Student: A tryptophan on a loop of this actinomycete prenyltransferase has three binder side chains resting against it. The binder is a 91-residue, three-helix protein.

The target: MGDVLTTLRDSTDPAMRRLAGDDAADPMDSRRVRTLLDFPTDVHPYRKWWGIHWRLVELADLGARPQRGALEAAVDRELSWLTSPAHVRAVTAVNGRYRRCASQEGNALYACATLGFADDPRVRQLVENLLAWQWPDGGWNCNGAPDAWRSSFHETVTPALGLAAYHAATGDLDARAAAARSAELFLEHRMFRRLADGSVIHPTWVKLHYPAYWHYDVGQGLRLLQVLGLLDDPRAQDALDVVEGARRGDGRFSGPAWWNAQMRPSVDWGRGPDNDMLNLRAANVLHAAGRAG

The starting binder: MLTEEQREEIRKLFEEFVKEDKEEIIQEVKENAIDDEDLDYLASKRIEMLRSQAQYGGDLDGEELDELFDEKYQELKEKMKEIYKELQEEQ

The two are predicted to dock like this:
């Protein structure tokens, strides 16, 4: 089943054509890439959903390869925020567990490592911080409740993807091991199920989304397994069934969005079957898992 | 120790942030909450965002700052509970 990938090779967006296998397409000719490179200079990098933080992730997702100089000021603002003493010290351990919305560091790590900045000492600092903050169950959480005892899937999948991207760029084995601990947390829950009775933890986790921003869904969890070479684990099979079940009669995939026009994303990614990045990712993970039909 | 001017600026930031993000808060509760633990998480996440904005470009810390954010955490959690109950009643 490569019909949606075949369609994407004819996309009007050259970044999508390249991602779908057209090696002649240049992602730097993409209008979406040009829009994302127009970084705001007068708002916090985390300004939802059009700030530097989100644009860097979307550029990395599109396979953009801008010259380093085009990114340096934006990367400097992003990394200065996330490695500032105020940011690092803002929340300390409560009952022996660090309370950190680590998806912030995870997105930055993923984007910066993918976009050619793995050599920046502040990217190394993000890795060291994530390793220090990781909970015993393999994840992260910013829940301030004193009795919080388990990691948030939202705050775990993003740092895990960032650590995996850092490993891919540098060969760092500690980063890979930390990402693998997060993958094991997801696999223990069969990617979305409660341990006690096997029920669905959150109904939104079994729907596909792009962009993910800071959110977890099974598509994000399966991406982590794919980049770590773990898609053939039997505990991933129910999540792969969910992705297949989102496939429509026309071969495209269903899924809601985490955003709307009032939230002001930089790029209109569309919804469900019109969202070409969602289609690409769903098709790719099914193909990698041997599920062409 | 926070100065009086710093305390007023942080209070103003909280009021503006909650006002500007009201629709986003509603969407977050709608999409991400099925119980009280989820509401604790969402409130905690939003408080970390507010602290980050208050501290951007500066190095603020201390017990007064922690107490102020603790108060706002409780306020925000109560607002989110109200939204959650309203959304359930619309079913």
């Amino acid at each position: 089943m490569g019909d949606v990938l075949t369609t994407l090779r004819d996309s009007t967006d050259p970044a999508m054509r390249r991602l779908a296998g057209d090696d002649a397409a240049d992602p730097m000719d993409s209008r979406r890439v040009r829009t994302l490179l127009d970084f705001p200079t007068d708002v916090h990098p985390y300004r939802k959903w059009w700030g530097i933080h989100w644009r860097l992730v979307e550029l990395a997702d599109l396979g953009a390869r801008p010259q380093r100089g085009a990114l340096e000021a934006a990367v400097d603002r992003e990394l200065s925020w996330l490695t500032s003493p105020a940011h690092v010290r803002a929340v300390t351990a409560v009952n022996g567990r660090y309370r950190r919305c680590a998806s912030q560091e995870g997105n930055a790590l993923y984007a910066c490592a993918t976009l050619g900045f793995a050599d920046d000492p502040r990217v190394r600092q993000l890795v060291e911080n994530l390793l220090a903050w990781q909970w015993p169950d393999g994840g992260w959480n910013c829940n301030g409740a004193p009795d919080a005892w388990r990691s948030s899937f939202h705050e775990t999948v993003t740092p895990a993807l960032g650590l995996a991207a850092y490993h891919a760029a540098t060969g760092d084995l500690d980063a890979r091991a930390a990402a693998a601990r997060s993958a094991e947390l997801f696999l223990e829950h069969r990617m979305f199920r409660r341990l006690a009775d096997g029920s669905v933890i959150h109904p939104t986790w079994v729907k596909l989304h792009y962009p993910a921003y800071w959110h977890y869904d099974v598509g994000q969890g399966l991406r982590l397994l794919q980049v770590l070479g773990l898609l053939d684990d039997p505990r991933a099979q129910d999540a792969l069934d969910v992705v297949e079940g989102a496939r429509r009669g026309d071969g495209r995939f269903s899924g809601p969005a985490w955003w709307n026009a009032q939230m002001r994303p930089s790029v209109d990614w569309g919804r469900g079957p019109d969202n070409d990045m969602l289609n690409l990712r769903a098709a790719n993970v099914l193909h990698a898992a041997g599920r062409a039909g | 120790m926070l100065t009086e001017e710093q305390r007023e600026e942080i209070r103003k930031l909280f009021e503006e942030f909650v006002k500007e993000d009201k629709e986003e808060i509603i969407q977050e509760v709608k999409e991400n909450a099925i119980d009280d633990e989820d509401l604790d998480y969402l409130a905690s996440k939003r408080i970390e965002m507010l602290r980050s904005q208050a501290q951007y470009g500066g190095d603020l810390d201390g017990e007064e700052l922690d107490e102020l954010f603790d108060e706002k955490y409780q306020e925000l959690k109560e607002k989110m509970k109200e939204i959650y109950k309203e959304l359930q009643e619309e079913q």

Tutor: That tryptophan is Trp214. Every structure and effect on binding here comes from computer prediction, not laboratory measurement. Mutations are always in the binder, and the residues they touch belong to the target.

Student: Tyr41 of helix 2 lies against Cys142, Ser152, His154 and Trp214 and hydrogen-bonds to Glu155. Ser52 grazes His44, Trp81 and His87. What happens to binding with Tyr41Phe and Ser52Asp?

Tutor: Predicted binding deteriorates sharply, and no reliable complex emerges. A lost hydroxyl and an added charge arrive together, so this step cannot separate them.

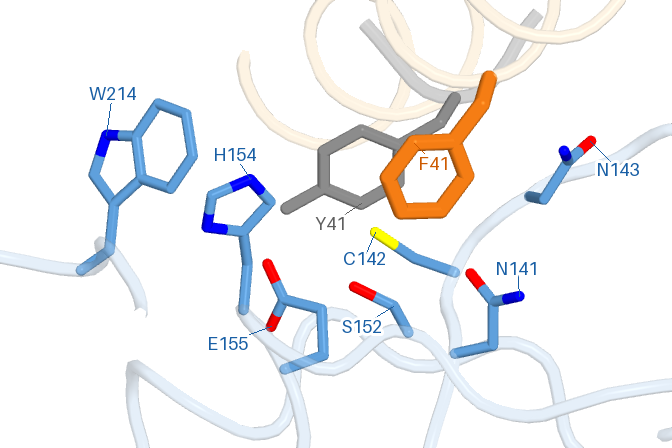
Tyr41Phe overlaid on the earlier pose near His154, Glu155 and Trp214, with the old side chain gray, the new orange and target residues blue. Throughout, dashed lines are the polar contacts of just the one model drawn; the description keeps to bonds found in a majority of the models.

Student: Asp66 and Tyr73, on helix 3, have no lasting target contacts. Do Asp66Asn and Tyr73Arg raise binding?

Tutor: They are predicted to, and both enter the working design. Asn66 hydrogen-bonds to Ala90's backbone, Arg73 rests on Gly144, and the binder's Ser52 settles against His44. Helix 3 may help by engaging the site's edge.

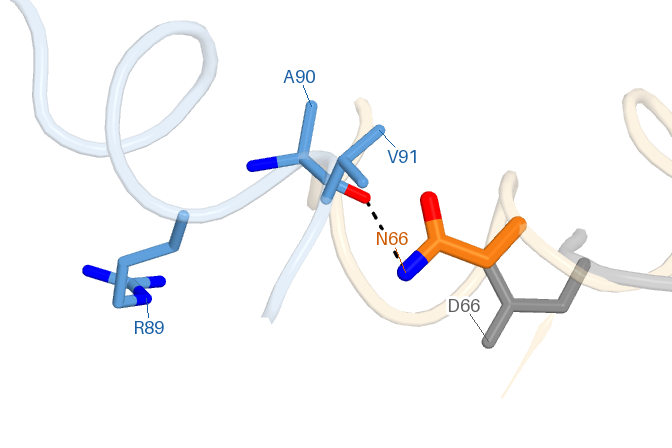
Asp66Asn beside Arg89, Ala90 and Val91.

Student: Asn32, on helix 1, brushes His202 and Thr204, while Glu48, on helix 2, leans on Cys101. Would Asn32His with Glu48Ser outcompete the working design?

Tutor: No, it is predicted to lose badly, with no dependable placement. Serine may be too short to reach Cys101, though the histidine could also contribute.

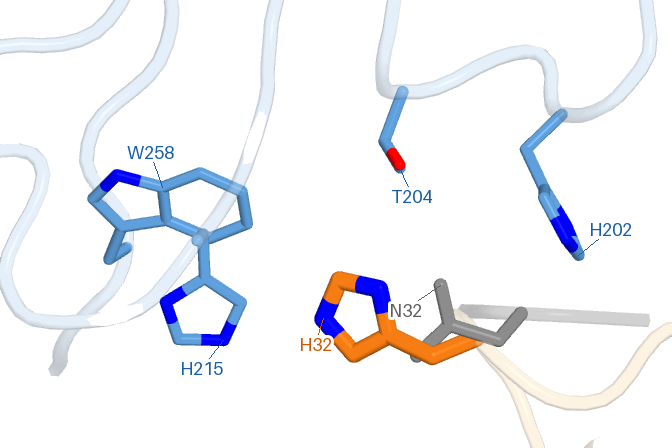
Asn32His overlaid on the earlier pose near His202 and Thr204.

Student: Gln55, on helix 2, skims Ala86, and Glu63, on helix 3, lies against Arg89. What do Gln55Tyr and Glu63Met do?

Tutor: Modelled binding falls steeply. Tyr55 sits against Ala86, but Met63 hardly reaches Arg89. The binder shifts, and its Glu37 and Tyr56 lose hydrogen bonds to Asn143 and Arg77. Added bulk or lost negative charge might displace it.

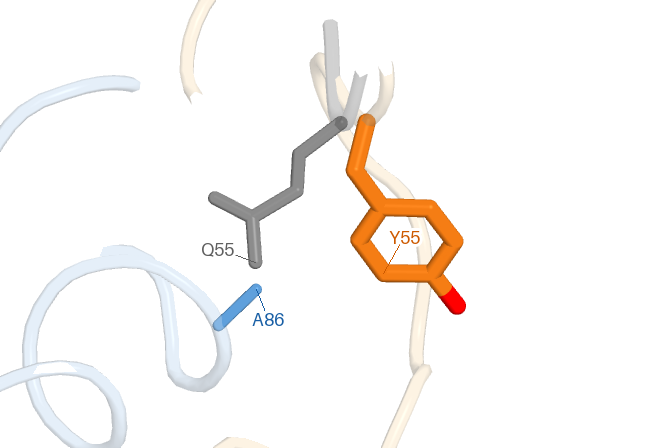
Gln55Tyr beside Ala86.

Student: Glu24, on helix 1, forms a salt bridge with Lys48, and Leu42, on helix 2, just reaches Trp214. Do Glu24Ile and Leu42Lys strengthen binding?

Tutor: They don't; predicted binding is far lower, and the docking becomes uncertain. Isoleucine cannot keep the salt bridge, and lysine puts charge at a hydrophobic position. Either could be costly.

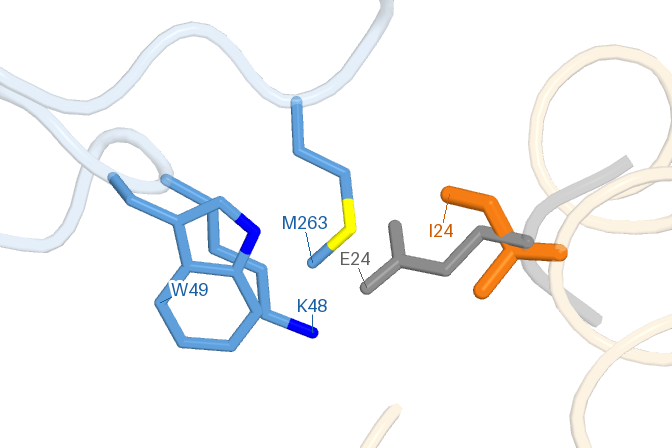
Glu24Ile overlaid on the earlier pose near Lys48 and Trp49.

Student: Glu31, on helix 1, lightly touches Thr204, and Glu48 still leans on Cys101. Would Glu31Met with Glu48Tyr beat the working design?

Tutor: No, it is expected to lose heavily, without a trustworthy complex. Both a smaller and a larger replacement for Glu48 have now accompanied losses, perhaps because its acid suits the nearby target Arg100.

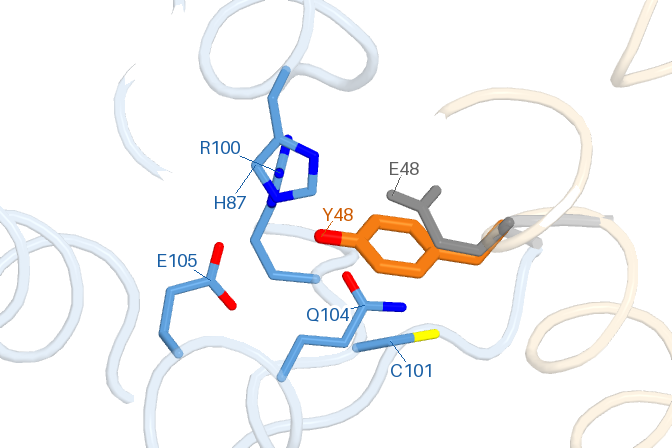
Glu48Tyr overlaid on the earlier pose near Arg100, Cys101 and Gln104.

Student: Tyr41 still hydrogen-bonds to Glu155 in its pocket, and Gln53, on helix 2, grazes His44 and Arg47. What happens with Tyr41Phe and Gln53Phe?

Tutor: Predicted binding improves greatly, and both join the working design. Phe41 keeps most of the ring contacts without the hydrogen bond, and Phe53 lies against His44. The binder's Gln27 gains contact with Trp259, and its Glu48 with Arg100 and Cys101's backbone. Ring packing may matter more than the hydroxyl, which casts suspicion on Ser52Asp in the first step.

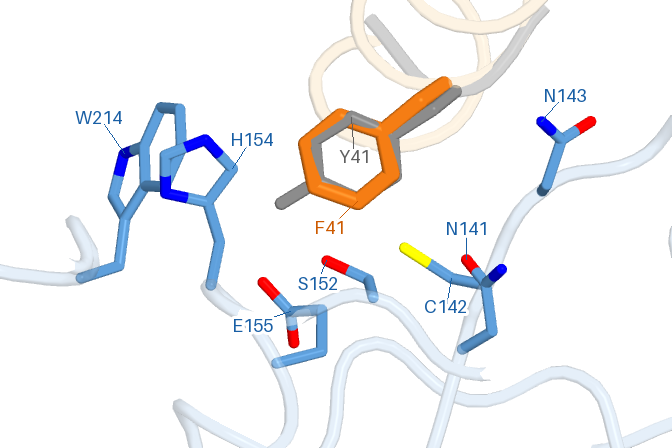
Tyr41Phe among Cys142, Ser152, His154, Glu155 and Trp214.

Student: Ile34, in a loop, rests on His202, and Ser52 now hydrogen-bonds to His44 and Trp81. Do Ile34Gln and Ser52Asp raise binding?

Tutor: They don't; computed binding drops severely, and no convincing arrangement appears. Glutamine makes a hydrophobic contact polar, while aspartate may be too large or too charged for serine's niche.

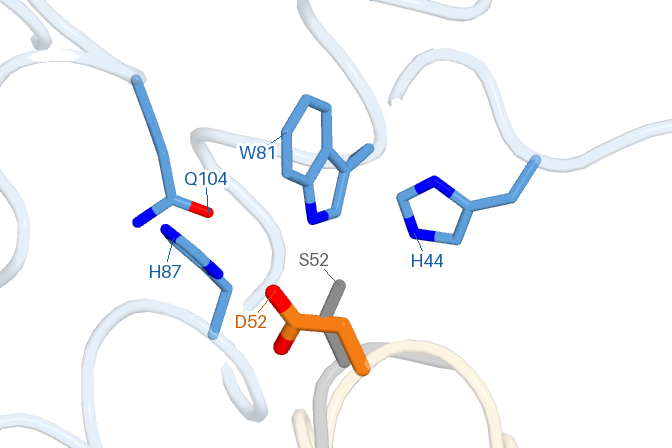
Ser52Asp overlaid on the earlier pose near His44, Trp81 and His87.

Student: Arg46, on helix 2, sits near the like-charged Lys48, and Ser52 has those same hydrogen bonds. Would Arg46Phe with Ser52Asp outcompete the working design?

Tutor: No, it is predicted to fall far behind. Phe46 removes the repulsion but scarcely meets Lys48. Asp52 contacts Trp81 and hydrogen-bonds to His87 and, through its backbone, His44. Yet distant contacts with Trp259, Thr204 and Asn143 vanish, so accommodating aspartate may unseat the binder.

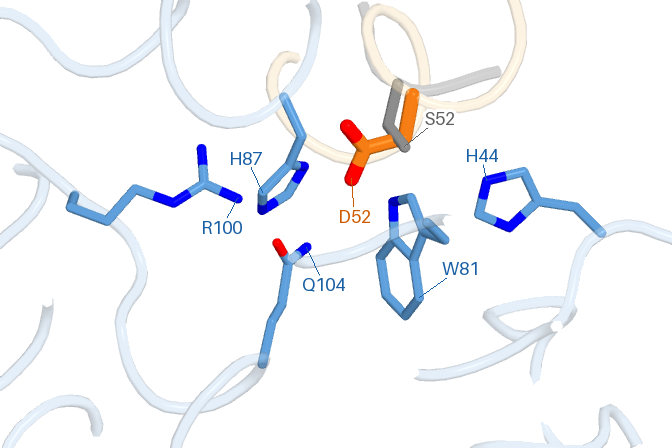
Ser52Asp among His44, Trp81 and His87.

Student: Glu37, on helix 2, pairs with Arg150 and bonds through its backbone to Asn143. Tyr56, in a loop, covers His44 and Pro45 and hydrogen-bonds to Arg77. What do Glu37Asp and Tyr56Leu do?

Tutor: Predicted binding deteriorates. Asp37 loses the salt bridge and only brushes Asn143, Leu56 makes no lasting contact, and the binder's Ser52 loses its bond to His44. Both replacements seem to lack reach.

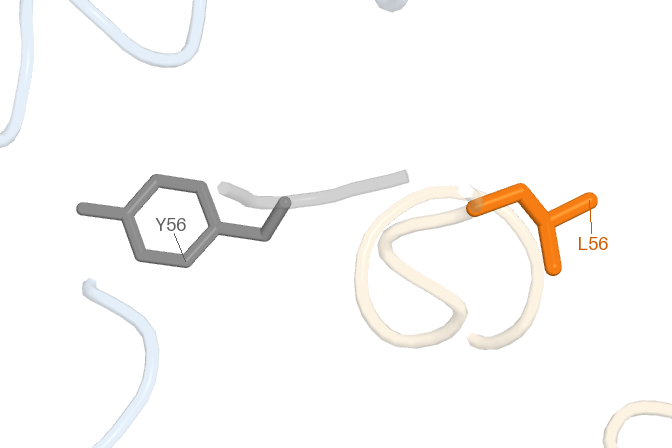
Tyr56Leu, with the old binder overlaid on the new pose and no target residue close enough to draw.

Student: Glu24 pairs with Lys48 and touches Trp49, and Tyr56 still spans His44, Pro45 and Arg77. Do Glu24Gln and Tyr56Ile increase binding?

Tutor: They don't; predicted binding is much weaker, with no credible placement. Glutamine keeps the shape but drops the charge, and isoleucine lacks ring and hydroxyl, so two anchors probably loosen together.

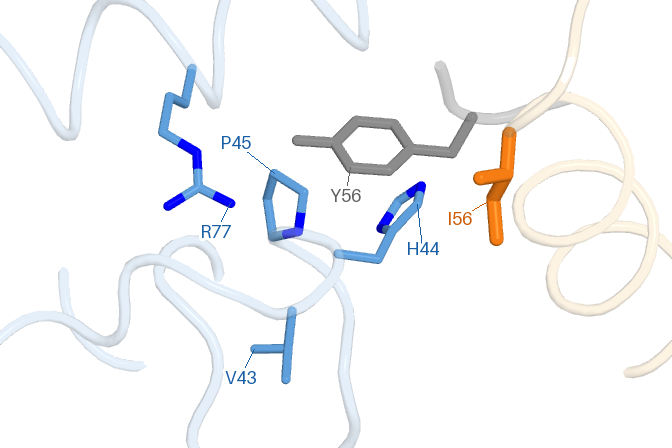
Tyr56Ile overlaid on the earlier pose near His44, Pro45 and Arg77.

Student: Phe53 lies against His44, while Asn66 now only skims Ala90 and Thr92. Would Phe53Gln with Asn66Asp beat the working design?

Tutor: No, it is expected to lose by a wide margin, and its position is unresolved. Both restore starting residues. Losing the ring on His44 is a plausible cause, though Asp66 may share responsibility.

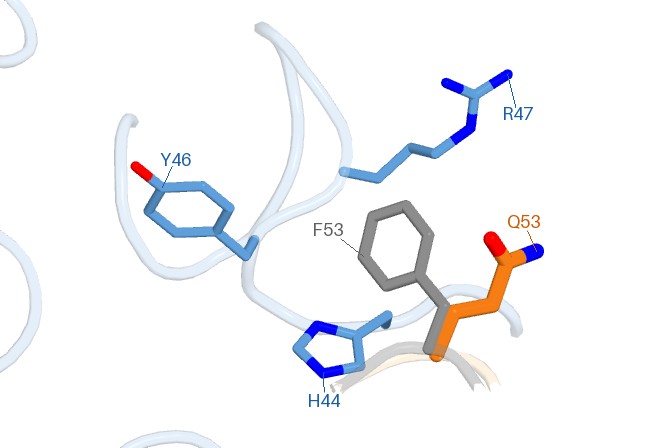
Phe53Gln overlaid on the earlier pose near His44, Tyr46 and Arg47.

Student: Ile34 rests on His202, and Phe53 on His44. What happens with Ile34Trp and Phe53Ser?

Tutor: Modelled binding declines sharply. Trp34 spreads over His202, Pro203 and Thr204, but Ser53 hardly meets His44, and the binder's Glu48 loses its packing on Arg100 and its bond to Cys101. Extra surface at one end apparently cannot offset those losses, or itself disturbs the fit.

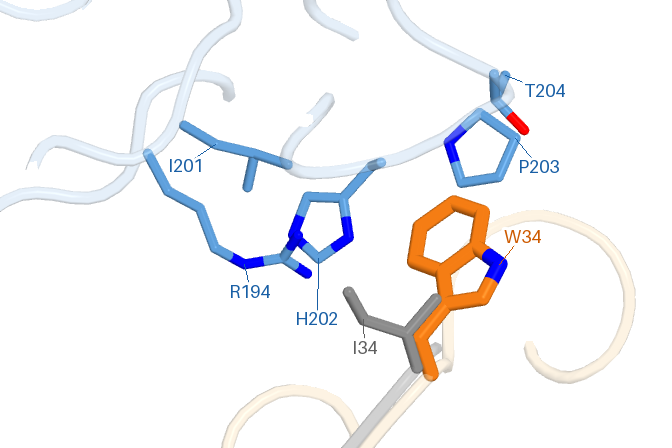
Ile34Trp beside His202, Pro203 and Thr204.

Student: Phe41 fills the pocket by Trp214. Glu48 forms a salt bridge with Arg100 and hydrogen-bonds to Gln104 and Cys101's backbone. Do Phe41Gln and Glu48Gln raise binding?

Tutor: They don't; predicted binding falls a long way. Gln41 trades all its packing for a hydrogen bond to Ser152. Gln48 bonds to the backbones of Arg99 and Cys101 but has no salt bridge. Hydrogen bonds seem poor substitutes for the ring and the charge.

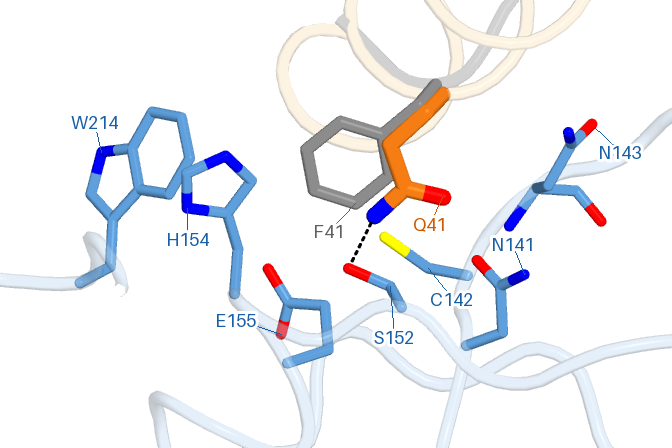
Phe41Gln among Ser152, His154, Glu155 and Trp214.

Student: Starting from those same contacts, would Phe41Tyr with Glu48Asn outcompete the working design?

Tutor: No, it is predicted to lose, though less heavily. Tyr41 keeps the packing and regains its bond to Glu155. Asn48 still touches Cys101 and Gln104 but loses Arg100. The retained ring may soften the loss, while the missing salt bridge could explain it.

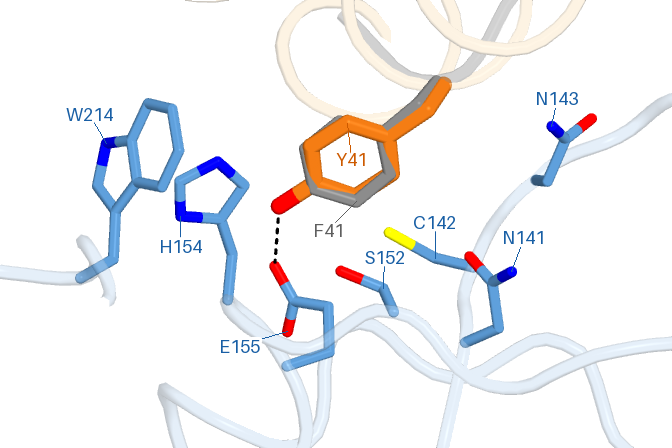
Phe41Tyr among Cys142, His154, Glu155 and Trp214.

Student: Ile34 touches His202, and Ser44, on helix 2, nestles against Asn143 and hydrogen-bonds to Gly144's backbone. What do Ile34Asn and Ser44Val do?

Tutor: Computed binding deteriorates greatly, leaving no reliable complex. Asparagine gives up hydrophobic surface, and branched valine has no hydroxyl to offer that backbone. Either may be responsible.

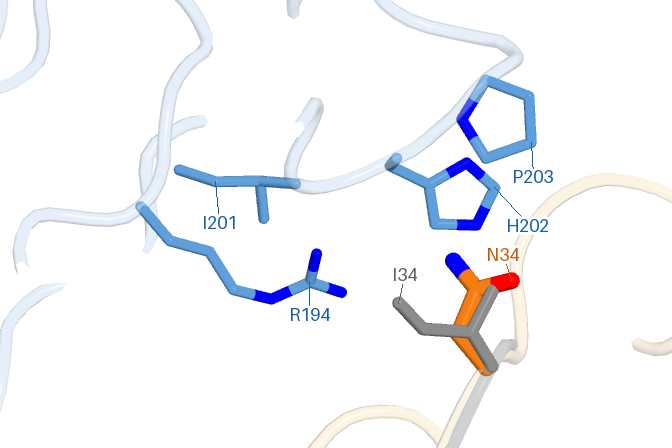
Ile34Asn overlaid on the earlier pose near Ile201, His202 and Pro203.

Student: Which design comes out best?

Tutor: The one carrying Tyr41Phe, Gln53Phe, Asp66Asn and Tyr73Arg. It is predicted to bind far better than the start, with a confidently modelled interface.

Its sequence: MLTEEQREEIRKLFEEFVKEDKEEIIQEVKENAIDDEDLDFLASKRIEMLRSFAQYGGDLDGEELNELFDEKRQELKEKMKEIYKELQEEQ

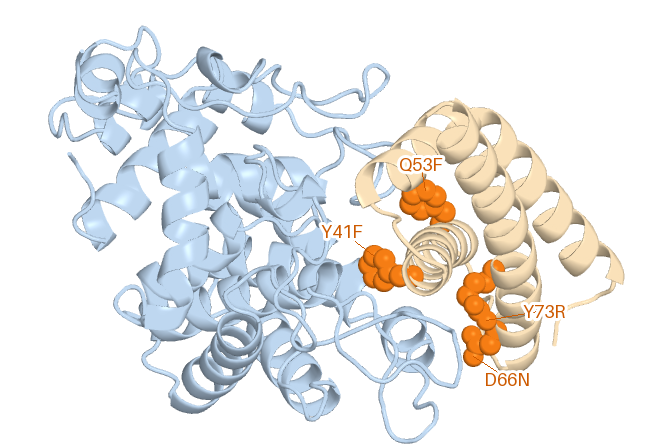
The whole final complex, with the target pale blue, the binder pale orange and side chains that differ from the start as orange spheres.

Student: So what does this target want from a binder?

Tutor: The predictions favor an interface centered on helix 2, with an aromatic ring at binder position 41 beside Trp214, and Phe53 and Tyr56 around His44. They favor full-length glutamates at 24, 37 and 48, facing Lys48, Arg150 and Arg100. Small serines suit 44 and 52, and a compact hydrophobic residue suits 34. The binder's Lys45, never mutated, pairs with Glu155, while Asn66 and Arg73 improved predicted binding together at the edge.

The predictions argue against aspartate at 52, shortening or neutralizing those glutamates, and removing the rings. Since every mutation came with a partner, these preferences for individual positions remain inferences.